Client: The target is PqqD, a peptide chaperone of pyrroloquinoline quinone biosynthesis, from a Deltaproteobacteria bacterium.

Target sequence: MIPATGKPSLAPKARLRFDRISGGDMLLYPERGLALNGTAASILKLCDGDRTVEGIVGELHREYLDRTDDDVRHEVSEFLEDLLKRGLLRVLG

Starting nanobody: QVKLEESGGGSVQTGGSLRLTCAASGRTSSINAMGWFRQAPGKEREFVSGINRERTILGYADSVKGRFTISRDNAKNTVDLQMNSLKPEDTAIYYCAASVKYYGSSDEEDFDYWGQGTQVTVSS

Co-folded model of the target and the binder:
Amino acid sequence: MIPATGKPSLAPKARLRFDRISGGDMLLYPERGLALNGTAASILKLCDGDRTVEGIVGELHREYLDRTDDDVRHEVSEFLEDLLKRGLLRVLG
Amino acid sequence: QVKLEESGGGSVQTGGSLRLTCAASGRTSSINAMGWFRQAPGKEREFVSGINRERTILGYADSVKGRFTISRDNAKNTVDLQMNSLKPEDTAIYYCAASVKYYGSSDEEDFDYWGQGTQVTVSS
């Protein structure tokens, strides 16, 4: 479980790119890629190693005002935990 | 809960075409990626192609590139696989799969719901 004070960033092998062939946002790493939905792309754009998970949730909650803060927090945490398990994310700080 | 129902399978001669359709019902708003896997006799199930809600294509298996085309109709909650220039090695059970994850991948373990499969047989 990534703590609310953790500062996620992409692992060195991973890059966030818009891919014209696939037609959307991709998280790319050697010989593989994940097609991101709009929410996932927004989360990863905020993973700069300086923002905490709490800060990311706060910024996303402003975009999704029809959801509770707890709902956004759960979705962000679950997504980031999946990427951490895949070795595509680092938690600093 | 999501249910997936495949249709369009059957028998065809080498060089023929088939179109598979997968219809999703239930909590379809939770679905992000949908796709097709196939399993030939004696082989492991393999990713064929997939597409997410934004219509980003997850990819195609190398063996089907240029011959198969995936498309998606979000209003009908369907995904289609147009299979052209079919070969005997395309013979397999084709499974529709759907994911509720925020990303789509070609990994079988990332798909949360599965159809029962439809047989495609390509004769020489």
């Amino acid at each position: 479980m990534i703590p609310a004070t953790g500062k996620p960033s992409l692992a060195p092998k991973a890059r966030l790119r818009f891919d014209r062939i696939s037609g959307g946002d991709m998280l790319l790493y050697p010989e593989r890629g994940l097609a991101l939905n709009g929410t996932a792309a927004s989360i990863l754009k905020l993973c700069d190693g300086d923002r905490t998970v709490e800060g990311i949730v706060g910024e996303l909650h402003r975009e999704y005002l029809d959801r509770t803060d707890d709902d956004v927090r759960h979705e962000v945490s679950e997504f980031l935990e999946d990427l951490l398990k895949r070795g595509l994310l680092r938690v600093l700080g | 809960q999501v249910k997936l129902e495949e249709s369009g399978g059957g028998s065809v001669q080498t060089g023929g075409s088939l179109r598979l359709t997968c219809a999703a019902s239930g909590r379809t708003s939770s679905i992000n990626a949908m796709g097709w896997f196939r399993q030939a006799p004696g082989k492991e199930r393999e990713f064929v192609s997939g597409i997410n809600r934004e219509r980003t294509i997850l990819g195609y298996a190398d063996s089907v590139k240029g011959r198969f085309t995936i498309s998606r109709d979000n209003a009908k909650n369907t995904v289609d696989l147009q299979m052209n220039s079919l070969k005997p090695e395309d013979t397999a059970i084709y499974y529709c799969a759907a994911s509720v994850k925020y990303y789509g991948s070609s990994d079988e373990e990332d798909f949360d719901y599965w159809g029962q499969g439809t047989q495609v047989t390509v004769s020489s």

How does the nanobody sit?

Consultant: All structures and binding effects here are computed; no binder has been made or tested. Numbering runs sequentially along each chain, with no antibody scheme. The binder's CDR2 loop lies against target Ser22 to Gly24 and Ala35 to Gly38. In CDR3, Tyr102 and Gly104 form backbone hydrogen bonds with target Asn37 and Ala35, Tyr102 and Tyr103 rest on target Phe79, and Asp107 and Asp110 meet target arginines.

Client: Are I57T and Y102R together expected to be affinity-enhancing or affinity-reducing?

Consultant: Expected to be neither, so the starting design remains the current lead. Thr57 keeps isoleucine's backbone bond to target Ser22 and adds packing there. Arg102 still rests on target Phe79, and replaces tyrosine's hydrogen bond to target Glu75 with a salt bridge. The pair brings no net gain, though opposing effects could cancel.

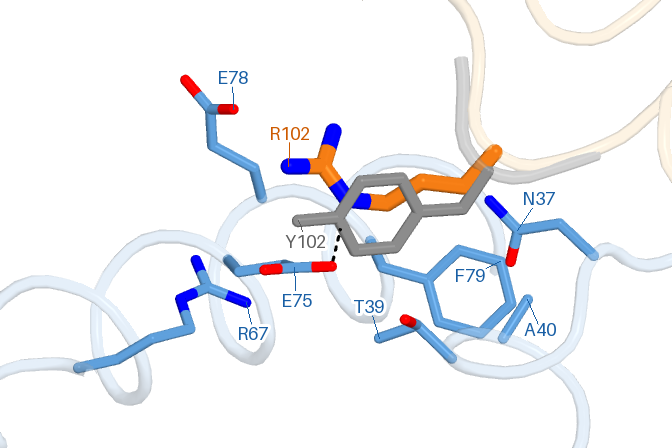
Y102R near target Asn37, Glu75 and Phe79, with the old side chain gray, the new one orange and target residues blue. The close-ups each come from a single predicted structure, whose polar contacts are dashed; a bond that most other predictions lack is treated as absent in the text.

Client: True or false: with Y103A and S105L, the binder no longer binds as well as the current lead.

Consultant: True, it is predicted to bind far less well, and both are dropped. Tyr103 lies against target Leu34, Phe79 and Arg86, while Ser105 only grazes the target. The variant has no reliable placement. Losing the ring plausibly uncovers a hydrophobic patch, but leucine may contribute too.

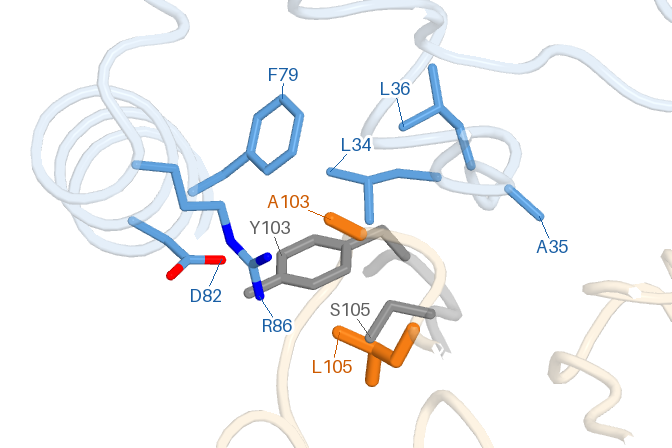
Y103A and S105L near target Leu34, Phe79 and Arg86.

Client: Would the binder bind better or worse after T56Y?

Consultant: Worse, by the prediction, so threonine stays. Thr56 nestles against target Ser22, Gly23, Gly24 and Ala35, a surface made largely of backbone. With tyrosine the binding arrangement is uncertain; the ring may be too large for so close an approach.

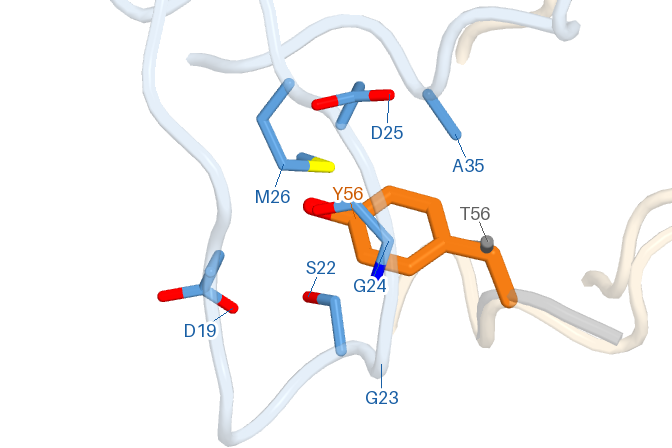
T56Y, laid onto the earlier design's pose, near target Ser22, Gly23, Gly24 and Ala35.

Client: How does binding shift, if at all, with N52S and S105D?

Consultant: It shifts sharply downward in the prediction, and neither is kept. Binder Asn52 just brushes target Ala35 to Asn37, as Ser105 does Leu34 and Arg86. Such light contacts don't explain the loss, and the variant yields no dependable structure to say which change matters.

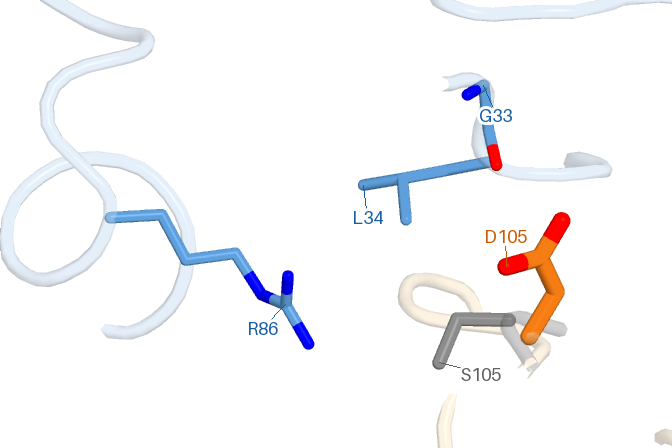
S105D, laid onto the earlier design's pose, near target Gly33, Leu34 and Arg86.

Client: Does the D110E variant enhance binding?

Consultant: No, it greatly reduces predicted binding and is set aside. Asp110 forms a salt bridge with target Arg86, whereas the glutamate variant cannot be placed with confidence. The charge is identical, which suggests that side-chain length matters, either for this pairing or for the shape of CDR3.

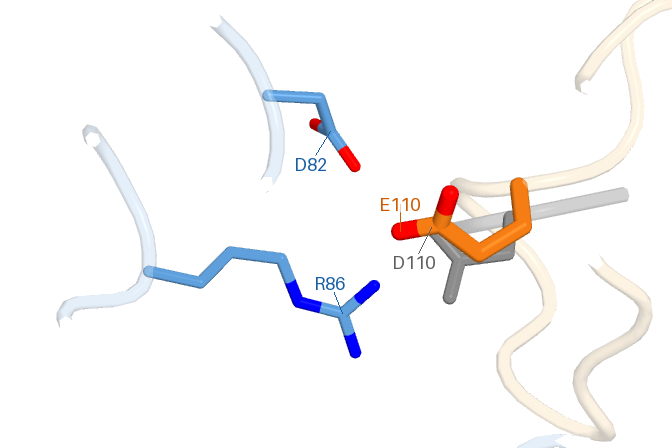
D110E near target Asp82 and Arg86.

Client: Is G104A expected to strengthen or weaken affinity?

Consultant: Neither is expected, so the current lead keeps glycine. Ala104 makes the same backbone hydrogen bond with target Ala35. That bond needs no side chain, and an added methyl group seems to fit without contributing anything.

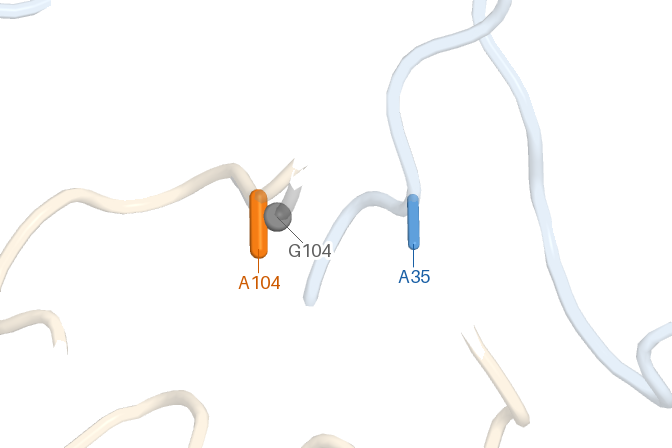
G104A beside target Ala35.

Client: True or false: D107Y leaves the binder binding less well than the current lead.

Consultant: True, predicted binding is weaker, and aspartate stays. Asp107 forms salt bridges with target Arg32 and Arg86. The variant's position is uncertain, but a neutral tyrosine cannot supply those charge pairs, which probably explains the decline.

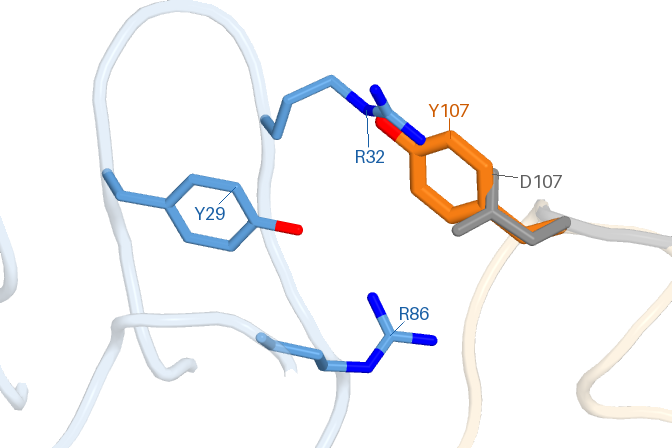
D107Y, laid onto the earlier design's pose, near target Tyr29, Arg32 and Arg86.

Client: Would binding be better or worse after Y103E?

Consultant: Far worse, as modelled, so it is discarded. No trustworthy arrangement replaces the contacts of Tyr103 with target Leu34, Phe79 and Arg86. Glutamate might seem a match for the arginine, but it presumably suits the two hydrophobic neighbours poorly. This time the loss belongs to position 103 alone.

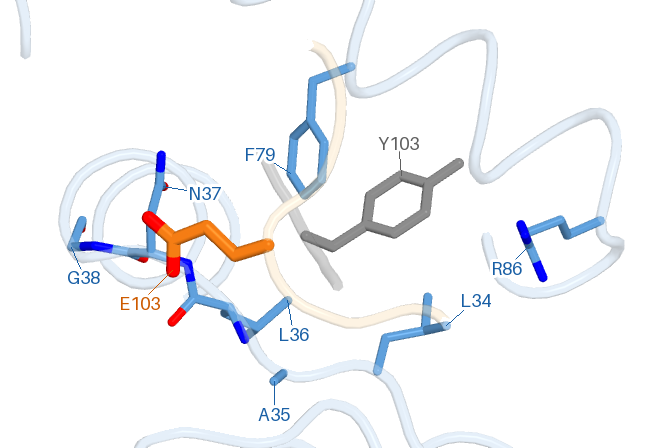
Y103E, laid onto the earlier design's pose, near target Leu34, Phe79 and Arg86.

Client: Could you tell me how binding shifts with I57L?

Consultant: It shifts upward in the prediction, making this the current lead. Leu57 retains the backbone bond to target Ser22 and now packs against that residue, while binder Thr56 loses touch with target Gly23. Leucine's shape may fit better, though Thr57 also gained this packing in a pair that brought no benefit.

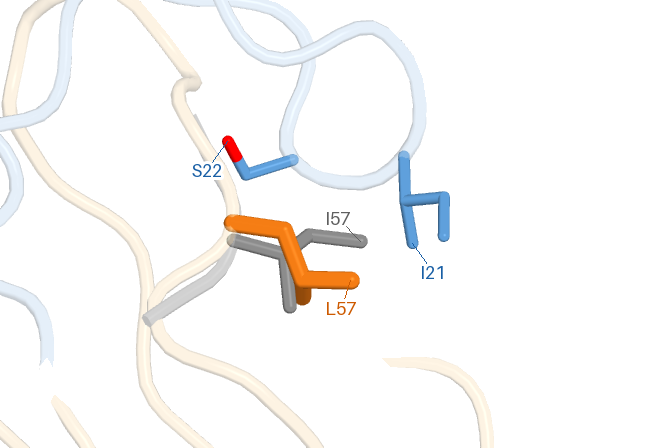
I57L beside target Ile21 and Ser22.

Client: Do T56I and L58M together enhance binding?

Consultant: No, they reduce predicted binding and are not kept. Thr56 sits snugly on target Ser22, Gly24 and Ala35, and Leu58 on Ala35; their replacements only skim the surface. Binder Asp107 gains a salt bridge to target Arg86 in this comparison, apparently too little to offset looser CDR2 packing.

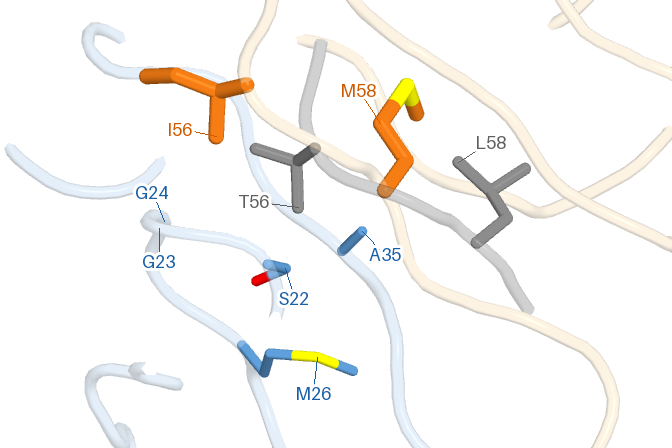
T56I and L58M near target Ser22, Gly23, Gly24 and Ala35.

Client: Is G104F expected to raise or lower affinity?

Consultant: Expected to lower it greatly, so glycine stays. Gly104 bonds backbone to backbone with target Ala35, and the phenylalanine variant finds no convincing fit. Since alanine is tolerated, the likely problem is bulk where the two main chains must meet.

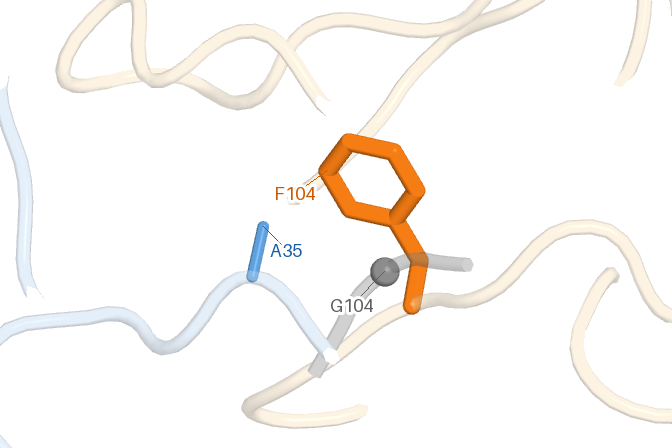
G104F beside target Ala35.

Client: True or false: with T56N and S105I, the binder falls behind the current lead.

Consultant: True, far behind in predicted binding, and both are dropped. Thr56 packs against target Ser22, Gly24 and Ala35, while Ser105 lightly touches Gly33 and Leu34. The variant's contacts are unresolved. Every replacement so far at either position has come with a loss, so either could be responsible.

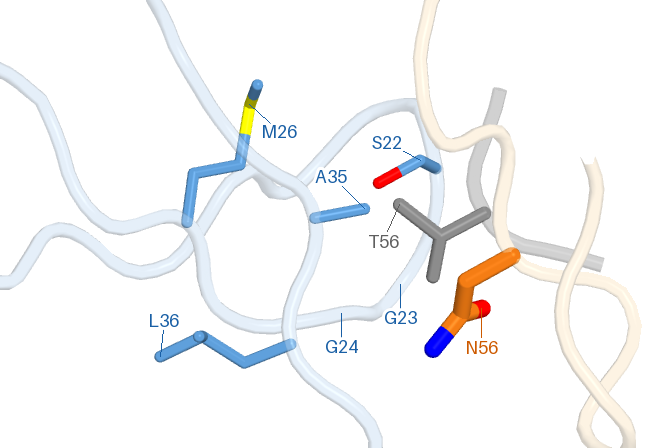
T56N near target Ser22, Gly23, Gly24 and Ala35.

Client: Would the binder bind better or worse after N52F?

Consultant: Better, the prediction says, and it joins Leu57 in the current lead. Asparagine hardly reaches target Ala35, Leu36 and Asn37, whereas Phe52 packs against all three. Binder Thr56 and Leu58 lose their packing on Ala35, and Tyr103 loses a hydrogen bond to target Arg86. Covering this stretch with a larger nonpolar group seems to outweigh those costs.

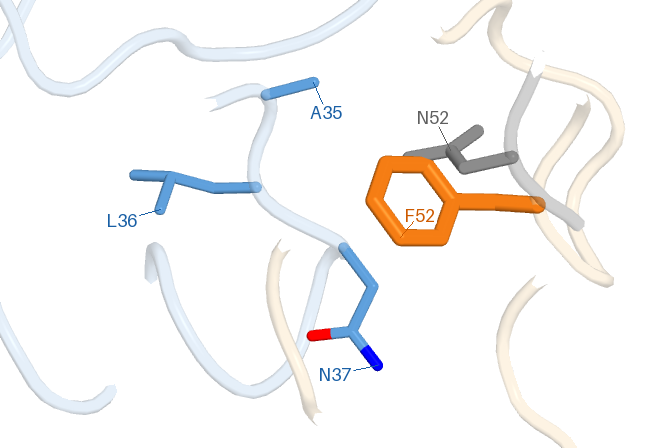
N52F near target Ala35, Leu36 and Asn37.

Client: Which way does binding shift, if at all, with Y102L?

Consultant: Upward, as computed, so leucine enters the current lead. Leu102 keeps the backbone bond to target Asn37 and the packing on Asn37, Glu75 and Phe79. It gives up tyrosine's hydrogen bond to Glu75 and its reach to target Thr39, Ala40 and Ile43. The shrinking contacts don't explain the gain; perhaps a compact side chain settles in more easily.

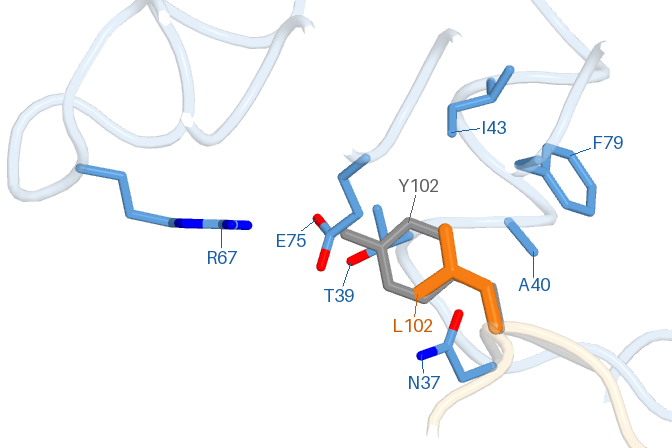
Y102L near target Asn37, Thr39, Ala40, Ile43, Glu75 and Phe79.

Client: Does combining F52M and L102V enhance binding?

Consultant: Yes, it enhances predicted binding, and both pass into the current lead. Met52 holds target Ala35 and Asn37 but lets go of Leu36, while Val102 keeps leucine's contacts and adds target Ala40. Binder Asn32 gains a hydrogen bond to target Asn37, and binder Glu54 packs there and bonds to the backbone of target Gly38. Asp107 loses its bridge to target Arg86. Smaller side chains may let the loops settle closer, but neither change can be credited alone.

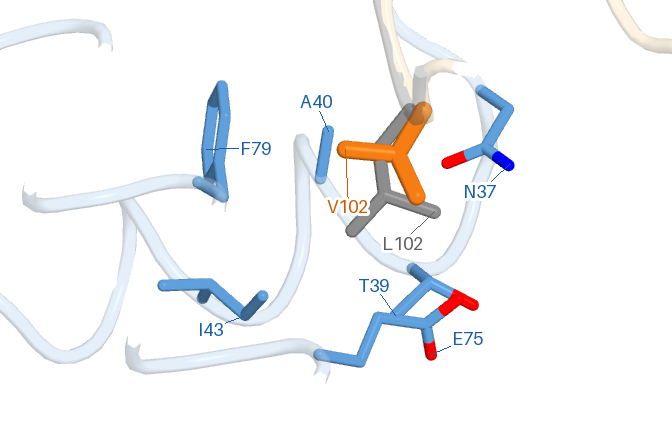
L102V near target Asn37, Ala40, Glu75 and Phe79.

Client: Is V102S expected to be affinity-enhancing or affinity-reducing?

Consultant: Expected to be reducing, so valine stays. Ser102 keeps the backbone bond to target Asn37 and adds a hydrogen bond to Glu75, but loses valine's packing on Asn37, Ala40, Glu75 and Phe79. Nonpolar contact appears to be worth more here than that polar bond.

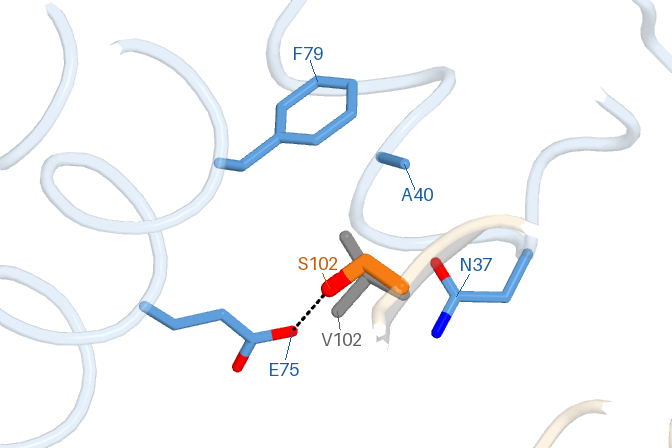
V102S near target Asn37, Ala40, Glu75 and Phe79.

Client: True or false: with L58E and Y103N, the binder no longer matches the current lead.

Consultant: True, it is predicted to bind much less well, and neither is kept. Leu58 only grazes target Ala35, but Tyr103 rests on target Leu34, Phe79, Asp82 and Arg86 and hydrogen-bonds to Asp82. The variant has no credible placement. Losing the ring is the likelier cause, given Y103E, although the new charge at 58 may also hurt.

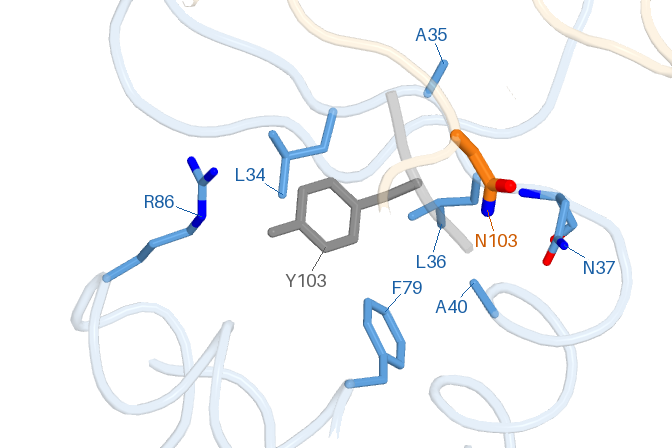
Y103N, laid onto the earlier design's pose, near target Leu34, Phe79 and Arg86.

Client: Which design comes out best overall?

Consultant: The one carrying N52M, I57L and Y102V relative to the start. It is predicted to bind far better, with a confidently modelled interface.

Final sequence: QVKLEESGGGSVQTGGSLRLTCAASGRTSSINAMGWFRQAPGKEREFVSGIMRERTLLGYADSVKGRFTISRDNAKNTVDLQMNSLKPEDTAIYYCAASVKVYGSSDEEDFDYWGQGTQVTVSS

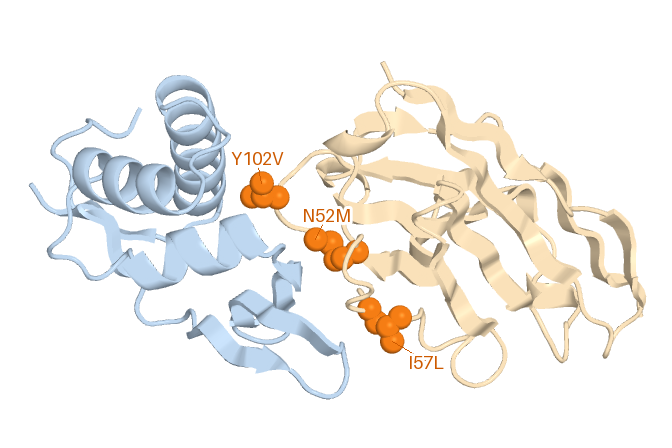
The whole final complex, with the target pale blue, the binder pale orange and side chains that differ from the start as orange spheres.

Client: So what does this target want from a binder?

Consultant: The predictions favor backbone hydrogen bonds from binder positions 57, 102 and 104 to target Ser22, Asn37 and Ala35, with nonpolar packing around them. That means leucine at 57, methionine or phenylalanine at 52 over target Ala35 and Asn37, and valine or leucine at 102 against target Phe79. Binder Asn32 and Glu54 add hydrogen bonds at target Asn37 and Gly38.

They also favor keeping Tyr103 across target Leu34 and Phe79, Thr56 against the target's Ser22 to Gly24 stretch, and Asp107 and Asp110 opposite target Arg32 and Arg86. Avoid large rings at 56 and 104, serine at 102, losing the ring at 103 or the charge at 107, and lengthening the acid at 110. Ser105 is safest left alone, although it only ever changes alongside another position.